# Shaping a minibinder for a bacterial N-glycosidase

Our target was a bacterial N-glycosidase that acts on intermediates of riboflavin biosynthesis, and our binder was a helical miniprotein of 63 residues.

Target sequence: MAIYFYKVWQPYGCFSNFSPHSIHIQGTYWSTVEHYYQAQKFVGSVDAVIIPLIHAAATPEEAAALGRCSTRKCRRDWDLVKTQVMREAVLKKFLTHTEIKEVLLTTEDEILVENSPTDYFWGCGASKTGDNHLGKILMSVREEIRKLMSLSVISE

Starting binder: MKSKIERIFELLFELFPLSPSVYKYAKKALEYYLKGDPEYEKYLEQWIKFFERILRKFRKKRR

In silico complex, binder last:
């Protein structure tokens, strides 16, 4: 049976990119995965000036709005790198916050699905036919964390 | 006869000795949910199932 997640206030809300779980990447703190993801769109872009505004956004909703503005140009390779950018951030989040790492591990081998009604790339969409790349990343991160924990118990 | 909210707090209390770290997260998440969500009654059963799954997994590990 699949585990569906979406809003921060719902069960498994810590799986949302909007959850208030900060990450530290390359010397910079980001309030949420969403802040980091949206800012990464503009690294090396002519519109990189928006990055400090995204970083300083009071909410992940504001960060998302800043990152979705159609008048700004994303980095040229965005479509090639966006999934790895997301995976890096999600891994860091669950390695940083032990309590949600444990929640992720309690899902064992269940299929995880972002139940977004509108996002067919990261979530399943309203028709449940979306690619669910966020759910796939969460399951991949769950497995990577298990391997890291097994190696620390077994090796030495 | 217990309300769903009373059941949720019973499950949360049982979680503390099994995993203090998950207890801390779940307590904060539940407080945010109860305080801020105008539709909070809509998801009470989902919270019960969430806690029951977690408790089942931690009880298995303990045994």
């Amino acid at each position: 049976m699949a585990i569906y997640f979406y809003k921060v206030w719902q069960p498994y809300g810590c799986f949302s990119n909007f959850s208030p779980h900060s990450i530290h990447i390359q010397g910079t703190y980001w309030s949420t995965v969403e802040h980091y993801y949206q800012a990464q769109k503009f690294v090396g872009s002519v519109d990189a000036v928006i990055i400090p505004l995204i970083h300083a956004a009071a909410t992940p909703e504001e960060a998302a709005a800043l990152g979705r503005c159609s008048t700004r140009k994303c980095r040229r390779d965005w479509d090639l790198v966006k999934t790895q950018v997301m995976r890096e951030a999600v891994l860091k989040k669950f390695l940083t916050h032990t309590e949600i790492k444990e929640v992720l591990l309690t899902t064992e081998d269940e299929i995880l699905v972002e139940n977004s009604p509108t996002d067919y790339f990261w979530g399943c969409g309203a028709s449940k036919t979306g690619d669910n790349h966020l759910g796939k990343i969460l399951m991949s991160v769950r497995e990577e964390i298990r391997k890291l924990m097994s190696l620390s118990v077994i090796s030495e | 006869m217990k309300s769903k909210i009373e059941r949720i707090f019973e499950l949360l209390f049982e979680l503390f000795p099994l995993s203090p770290s998950v207890y801390k997260y779940a307590k904060k998440a539940l407080e945010y949910y109860l305080k801020g969500d105008p539709e909070y009654e809509k998801y009470l059963e989902q919270w019960i199932k969430f806690f029951e799954r977690i408790l089942r997994k931690f009880r298995k590990k303990r045994r």

The site on the target had two parts. One was a loop carrying W9, Q10, P11 and Y12, leading into C14. The other was a helix running from E99 through T106, with the acidic E108 and E110 just beyond it.

Every structure here was modelled, and every statement about binding is a prediction from those models, with nothing measured. Each variant was made from, and compared with, the best design up to that point, which we'll call the working design.

## 1. Y25->F and R53->H

This pair, in the binder's second and third helices, was computed to be strongly unfavorable. F25 kept the tyrosine's packing but lost its hydrogen bond to the backbone of target C14. H53 made a hydrogen bond to the backbone of target T106, but gave up the arginine's contact with I3 and salt bridge to E110. Either loss could have mattered.

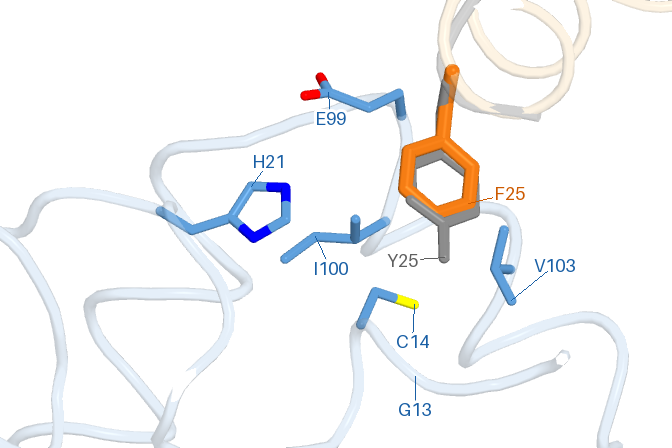
Y25->F near target C14, E99, I100 and V103, with the old side chain gray, the new one orange and target residues blue. Each close-up shows one of several predicted models, with close polar atoms joined by dashes; the text follows the consensus of the predictions, so the two can differ.

## 2. D37->S

This substitution in a binder loop was predicted to be neutral. The aspartate had rested against target W9, whereas the serine found no lasting partner. That contact apparently contributed little, and D37 stayed.

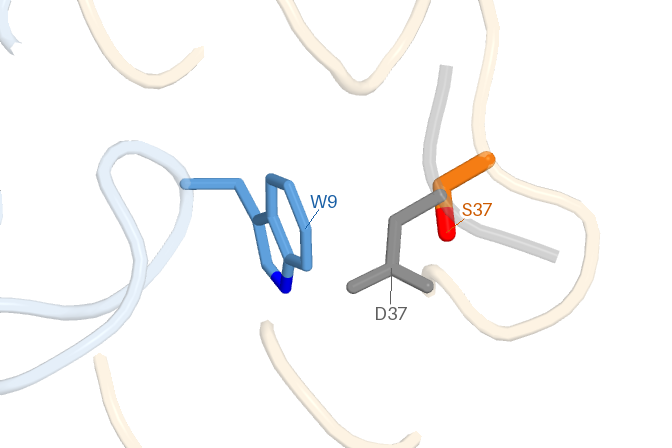
D37->S beside target W9.

## 3. W47->S

This third-helix variant came out far behind in the prediction. W47 had lain against target Q10 and P11, and with serine the binder could not be placed reliably. Proline stacks well on aromatic rings, and a small polar side chain presumably could not replace that surface.

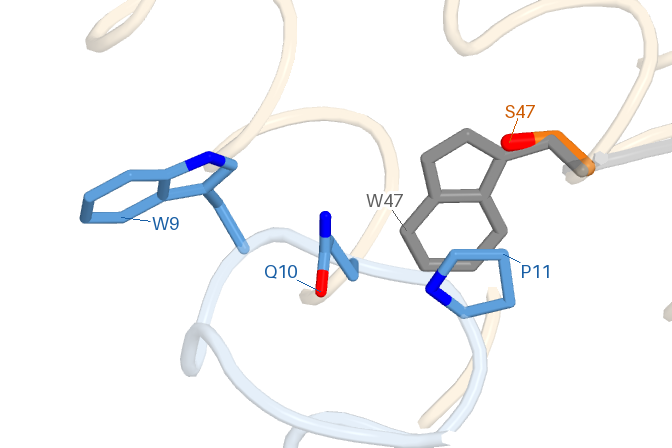
W47->S with target W9, Q10 and P11.

## 4. K61->W

Tryptophan near the end of the third helix was predicted to stabilize the complex. The lysine had made no consistent contact, but W61 reached target L105, probably adding hydrophobic burial at the edge of the site. Elsewhere, binder S21 gained a hydrogen bond to target E102, and binder A29 met target W9. This became the working design.

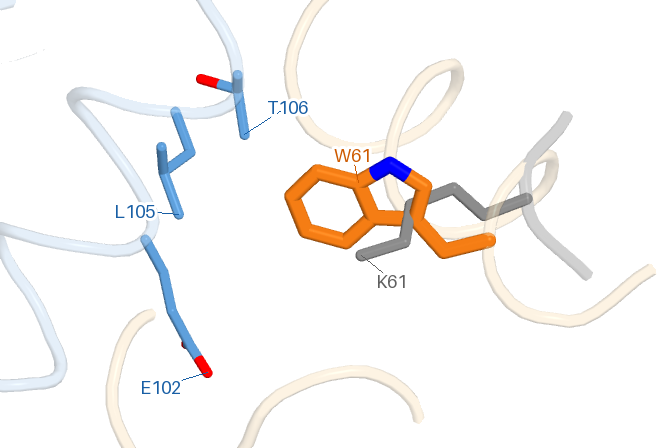
K61->W with target E102, L105 and T106.

## 5. W47->F

Phenylalanine here was predicted to be highly deleterious. The model no longer settled on a convincing binding arrangement. Being aromatic was evidently not enough, which suggested that target Q10 and P11 suited the larger indole ring.

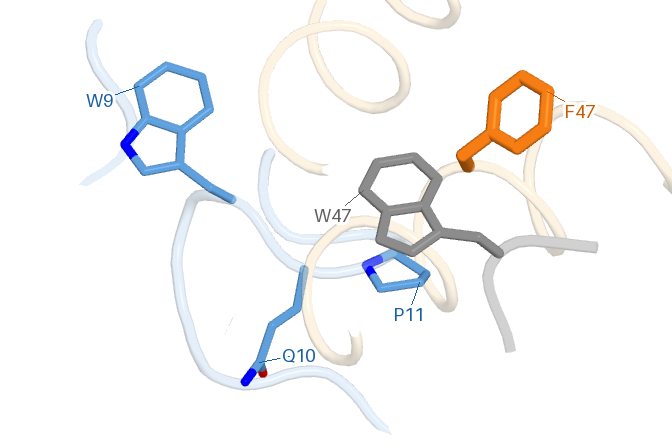
W47->F overlaid on the earlier design's pose, with target W9, Q10 and P11.

## 6. F50->A and I54->V

Together, these third-helix substitutions were predicted to destabilize the complex severely. F50 had spanned target P11, Y12 and V103, while I54 had leaned on T106. Shrinking both may have hollowed out the interface, but no dependable pose remained, and we could not divide the blame.

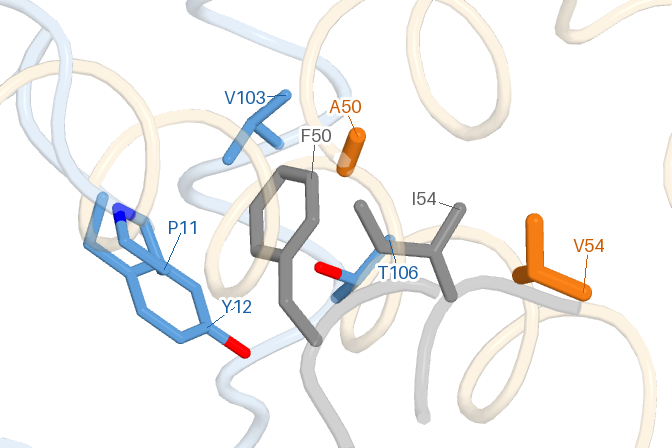
F50->A and I54->V superimposed on the earlier pose, with target P11, Y12, V103 and T106.

## 7. F50->Y

This variant fell far behind the working design in the prediction. It added only a hydroxyl to the ring facing target P11, Y12 and V103, yet the binder's placement became uncertain. The contacts gave no clear explanation.

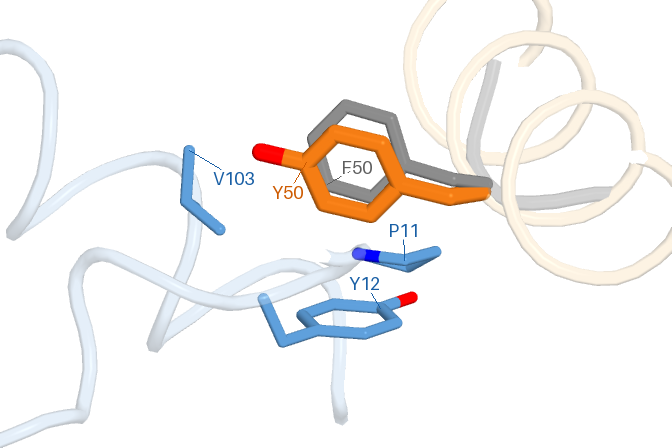
F50->Y with target P11, Y12 and V103.

## 8. Y25->F

On its own, this substitution was computed to be unfavorable. The ring still lay against target C14, E99 and I100, and now V103 too, but the hydrogen bond to the C14 backbone was gone. Binder Q46 picked up target P11, while binder A29 lost W9. With the ring's packing preserved, the missing hydroxyl was the likeliest cause.

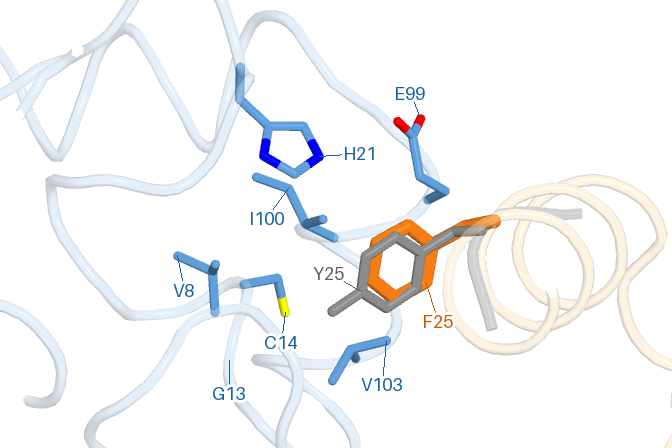
Y25->F with target G13, C14, E99, I100 and V103.

## 9. Y32->M

Methionine at this second-helix position came out ahead in the prediction. Both old and new side chains touched target W9, and binder S21 lost its packing against E99, so the contacts did not account for the gain. A flexible methionine may simply have fitted the indole better. M32 joined the working design.

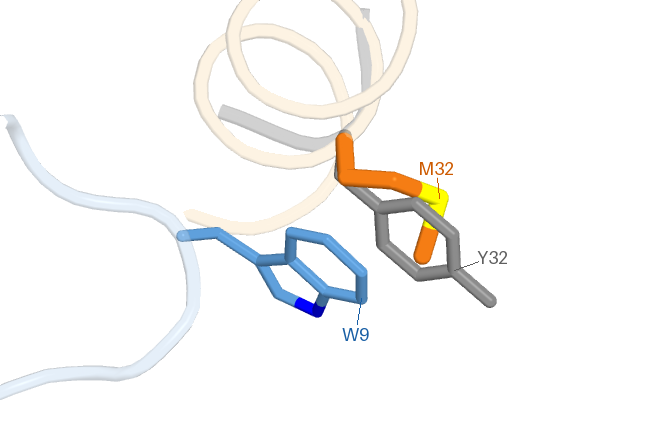
Y32->M beside target W9.

## 10. V22->D and M32->F

These second-helix substitutions were predicted to be very deleterious, leaving no trustworthy pose. V22 had nestled against target E99, E102 and V103, so an aspartate there would put negative charge beside glutamates. Repulsion was plausible, although replacing the methionine at target W9 with a rigid ring could also have contributed.

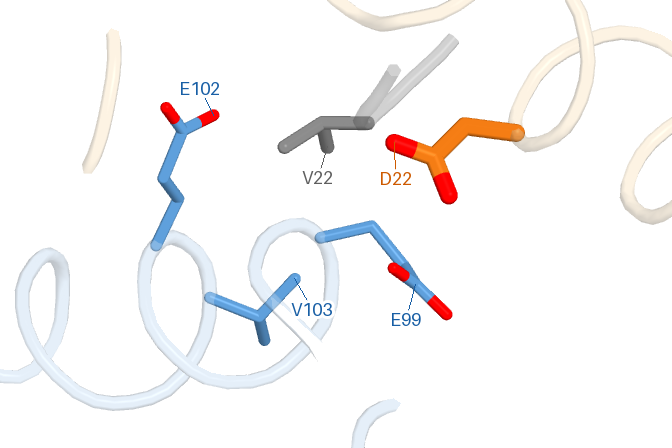
V22->D placed on the earlier design's pose, with target E99, E102 and V103.

## 11. Q46->A

Alanine at this third-helix position was computed to be neutral. Both glutamine and alanine only grazed target P11, so there was probably little to lose. We kept Q46.

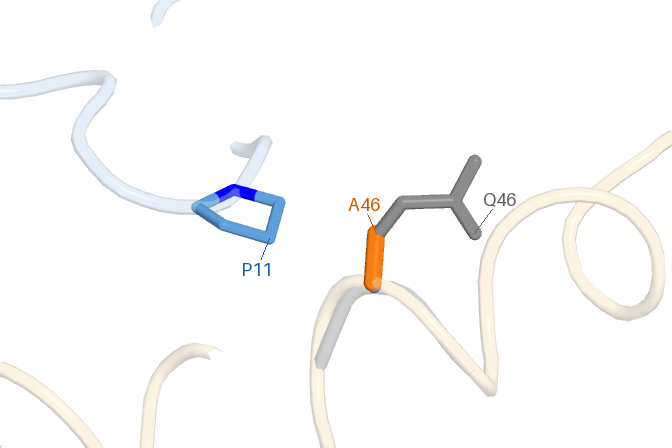
Q46->A beside target P11.

## 12. Y25->A

The prediction for this variant was strongly unfavorable. Alanine retained contact with target E99 but lost I100 and C14, hydrogen bond included. Binder A29 and M32 also came away from target W9, and Y33 from Q10. The tyrosine seemed to help seat the whole second helix.

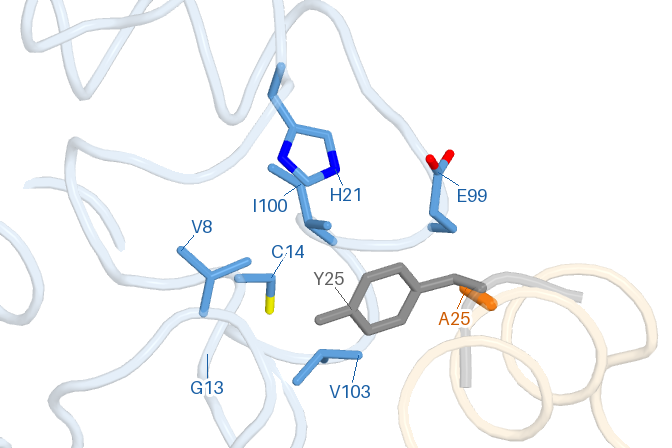
Y25->A with target C14, E99, I100 and V103.

## 13. F50->Y

Repeated on the design carrying M32, this substitution was predicted to be neutral. Tyrosine lay against target P11 and Y12 just as phenylalanine did, and F50 was retained. The contrast with variant 7 suggested that tolerance for the hydroxyl depended on the rest of the binder, or that the prediction was fragile here.

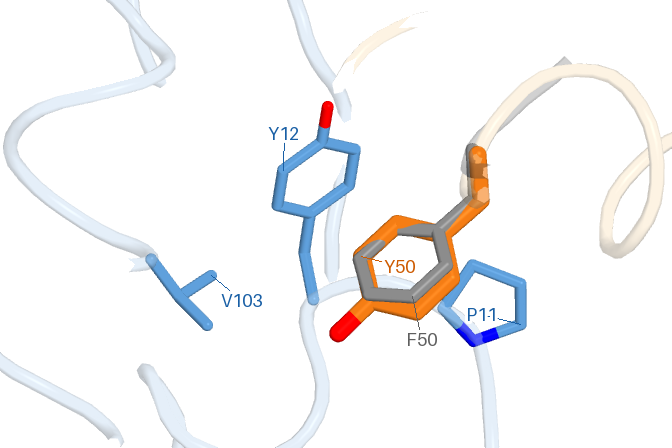
F50->Y with target P11, Y12 and V103.

## 14. S21->N and F50->L

This combination was predicted to destabilize the complex greatly, and its binding geometry was unresolved. S21, in the second helix, had only brushed target E99 and E102, while F50 had covered P11 and Y12. Losing the flat ring was a reasonable suspect, though neither substitution was tested alone.

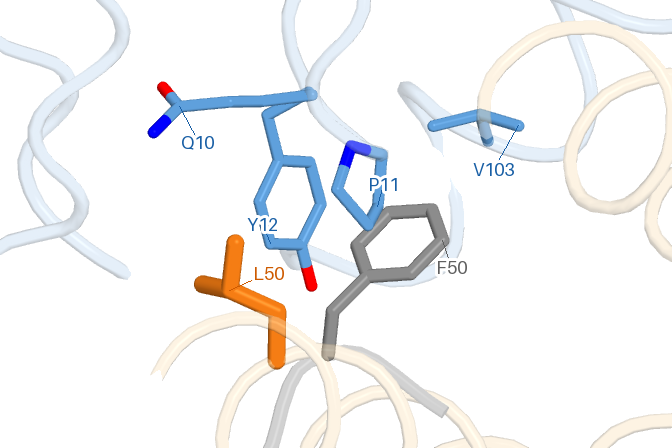
F50->L with target Q10, P11, Y12 and V103.

## 15. A29->S and K57->I

This pair, in the second and third helices, was predicted to be beneficial. S29 touched target W9 as alanine had. I57 kept the lysine's packing on target T106 and E108 while giving up its salt bridge to E108. Binder R53 and R56 now paired with that glutamate, and Y43 gained contact with target Q10.

Perhaps the arginines covered the charge while isoleucine supplied nonpolar surface, but neither substitution could be credited separately. Both entered the working design.

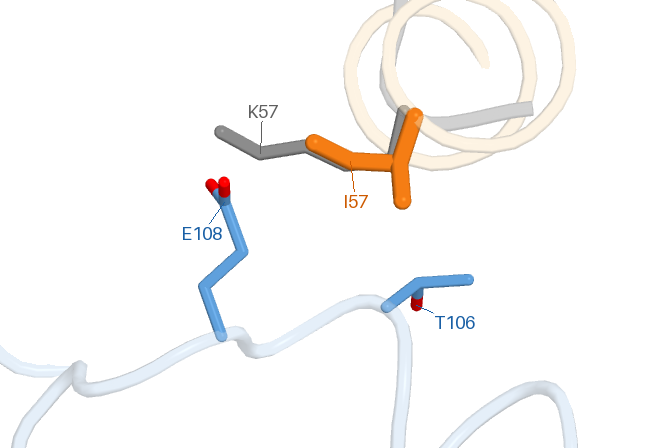
K57->I with target T106 and E108.

## 16. S21->P and W47->F

The prediction put this variant far behind, with no reliable placement on the target. Proline replaced a serine that had little contact with target E99 and E102, and might have disturbed the helix. Losing the tryptophan over Q10 and P11 could have sufficed, however, given variant 5.

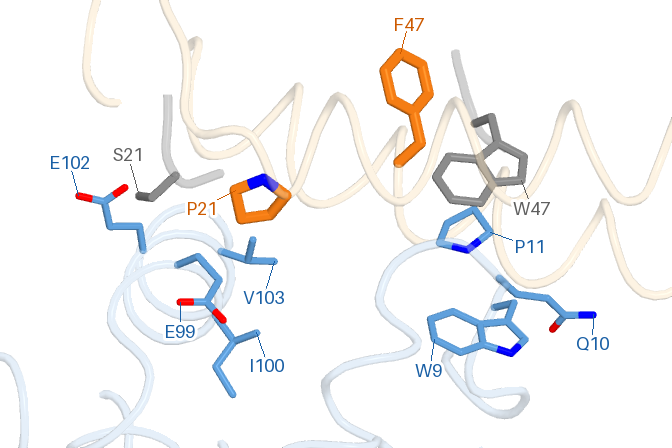
S21->P and W47->F laid over the earlier pose, with target Q10, P11, E99 and E102.

## 17. M32->Y and W61->R

These substitutions were computed to be unfavorable. Y32 did not hold the methionine's contact with target W9, and R61 only skimmed L105, where tryptophan had covered L105 and T106. Nearby contacts shifted both ways: binder K24 reached target E99, for example, while binder S19 lost its hydrogen bond to E102. The result agreed with variants 4 and 9, so both substitutions probably contributed.

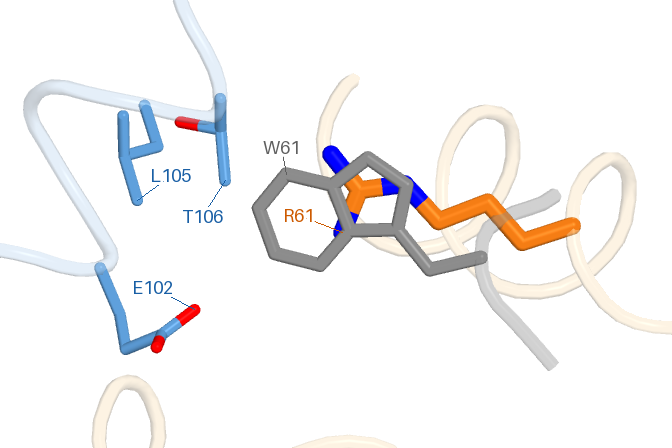
W61->R with target E102, L105 and T106.

## 18. Y25->A

Alanine was again predicted to be highly deleterious. Its only remaining partner was target E99, with the C14 hydrogen bond and the packing on C14 and V103 lost. Binder F50 gained target V103, but M32, Y33 and R53 lost packing on W9, Q10 and E110, respectively. The improvements elsewhere had apparently not made Y25 dispensable.

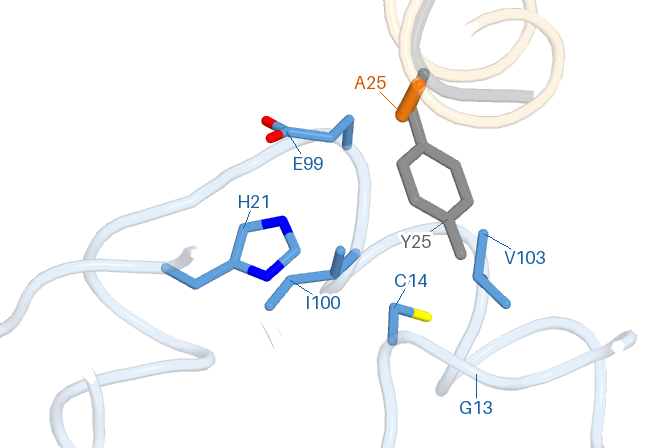
Y25->A with target C14, E99, I100 and V103.

## What the target wanted

The best design was variant 15, carrying A29->S, Y32->M, K57->I and K61->W. It came out far ahead of the start in the prediction, with a confidently modelled interface.

Final binder: MKSKIERIFELLFELFPLSPSVYKYAKKSLEMYLKGDPEYEKYLEQWIKFFERILRIFRKWRR

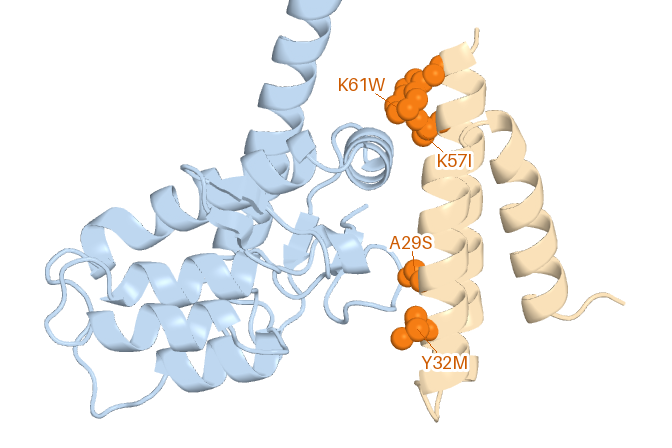
The final complex, with the target pale blue, the binder pale orange and side chains that differ from the start as orange spheres.

The predictions favored an aromatic core on the binder: tyrosine at 25, with its hydroxyl reaching the backbone of target C14, and tryptophan at 47 over Q10 and P11. They appeared to favor a ring at 50 against P11 and Y12, where phenylalanine was more dependable than tyrosine.

Around that core, they favored methionine at 32 against target W9 and tryptophan at 61 against L105. Nonpolar I54, I57 and F58 surrounded target T106, and R53 and R56 supplied positive charge at the acidic E108 and E110, although these were never tested singly. Binder positions 37 and 46 tolerated smaller side chains.

Above all, the predictions argued against shrinking Y25 or W47, even to phenylalanine. More tentatively, since the evidence came from paired substitutions, they argued against removing the ring at 50 or putting an acid at 22, beside target E99 and E102.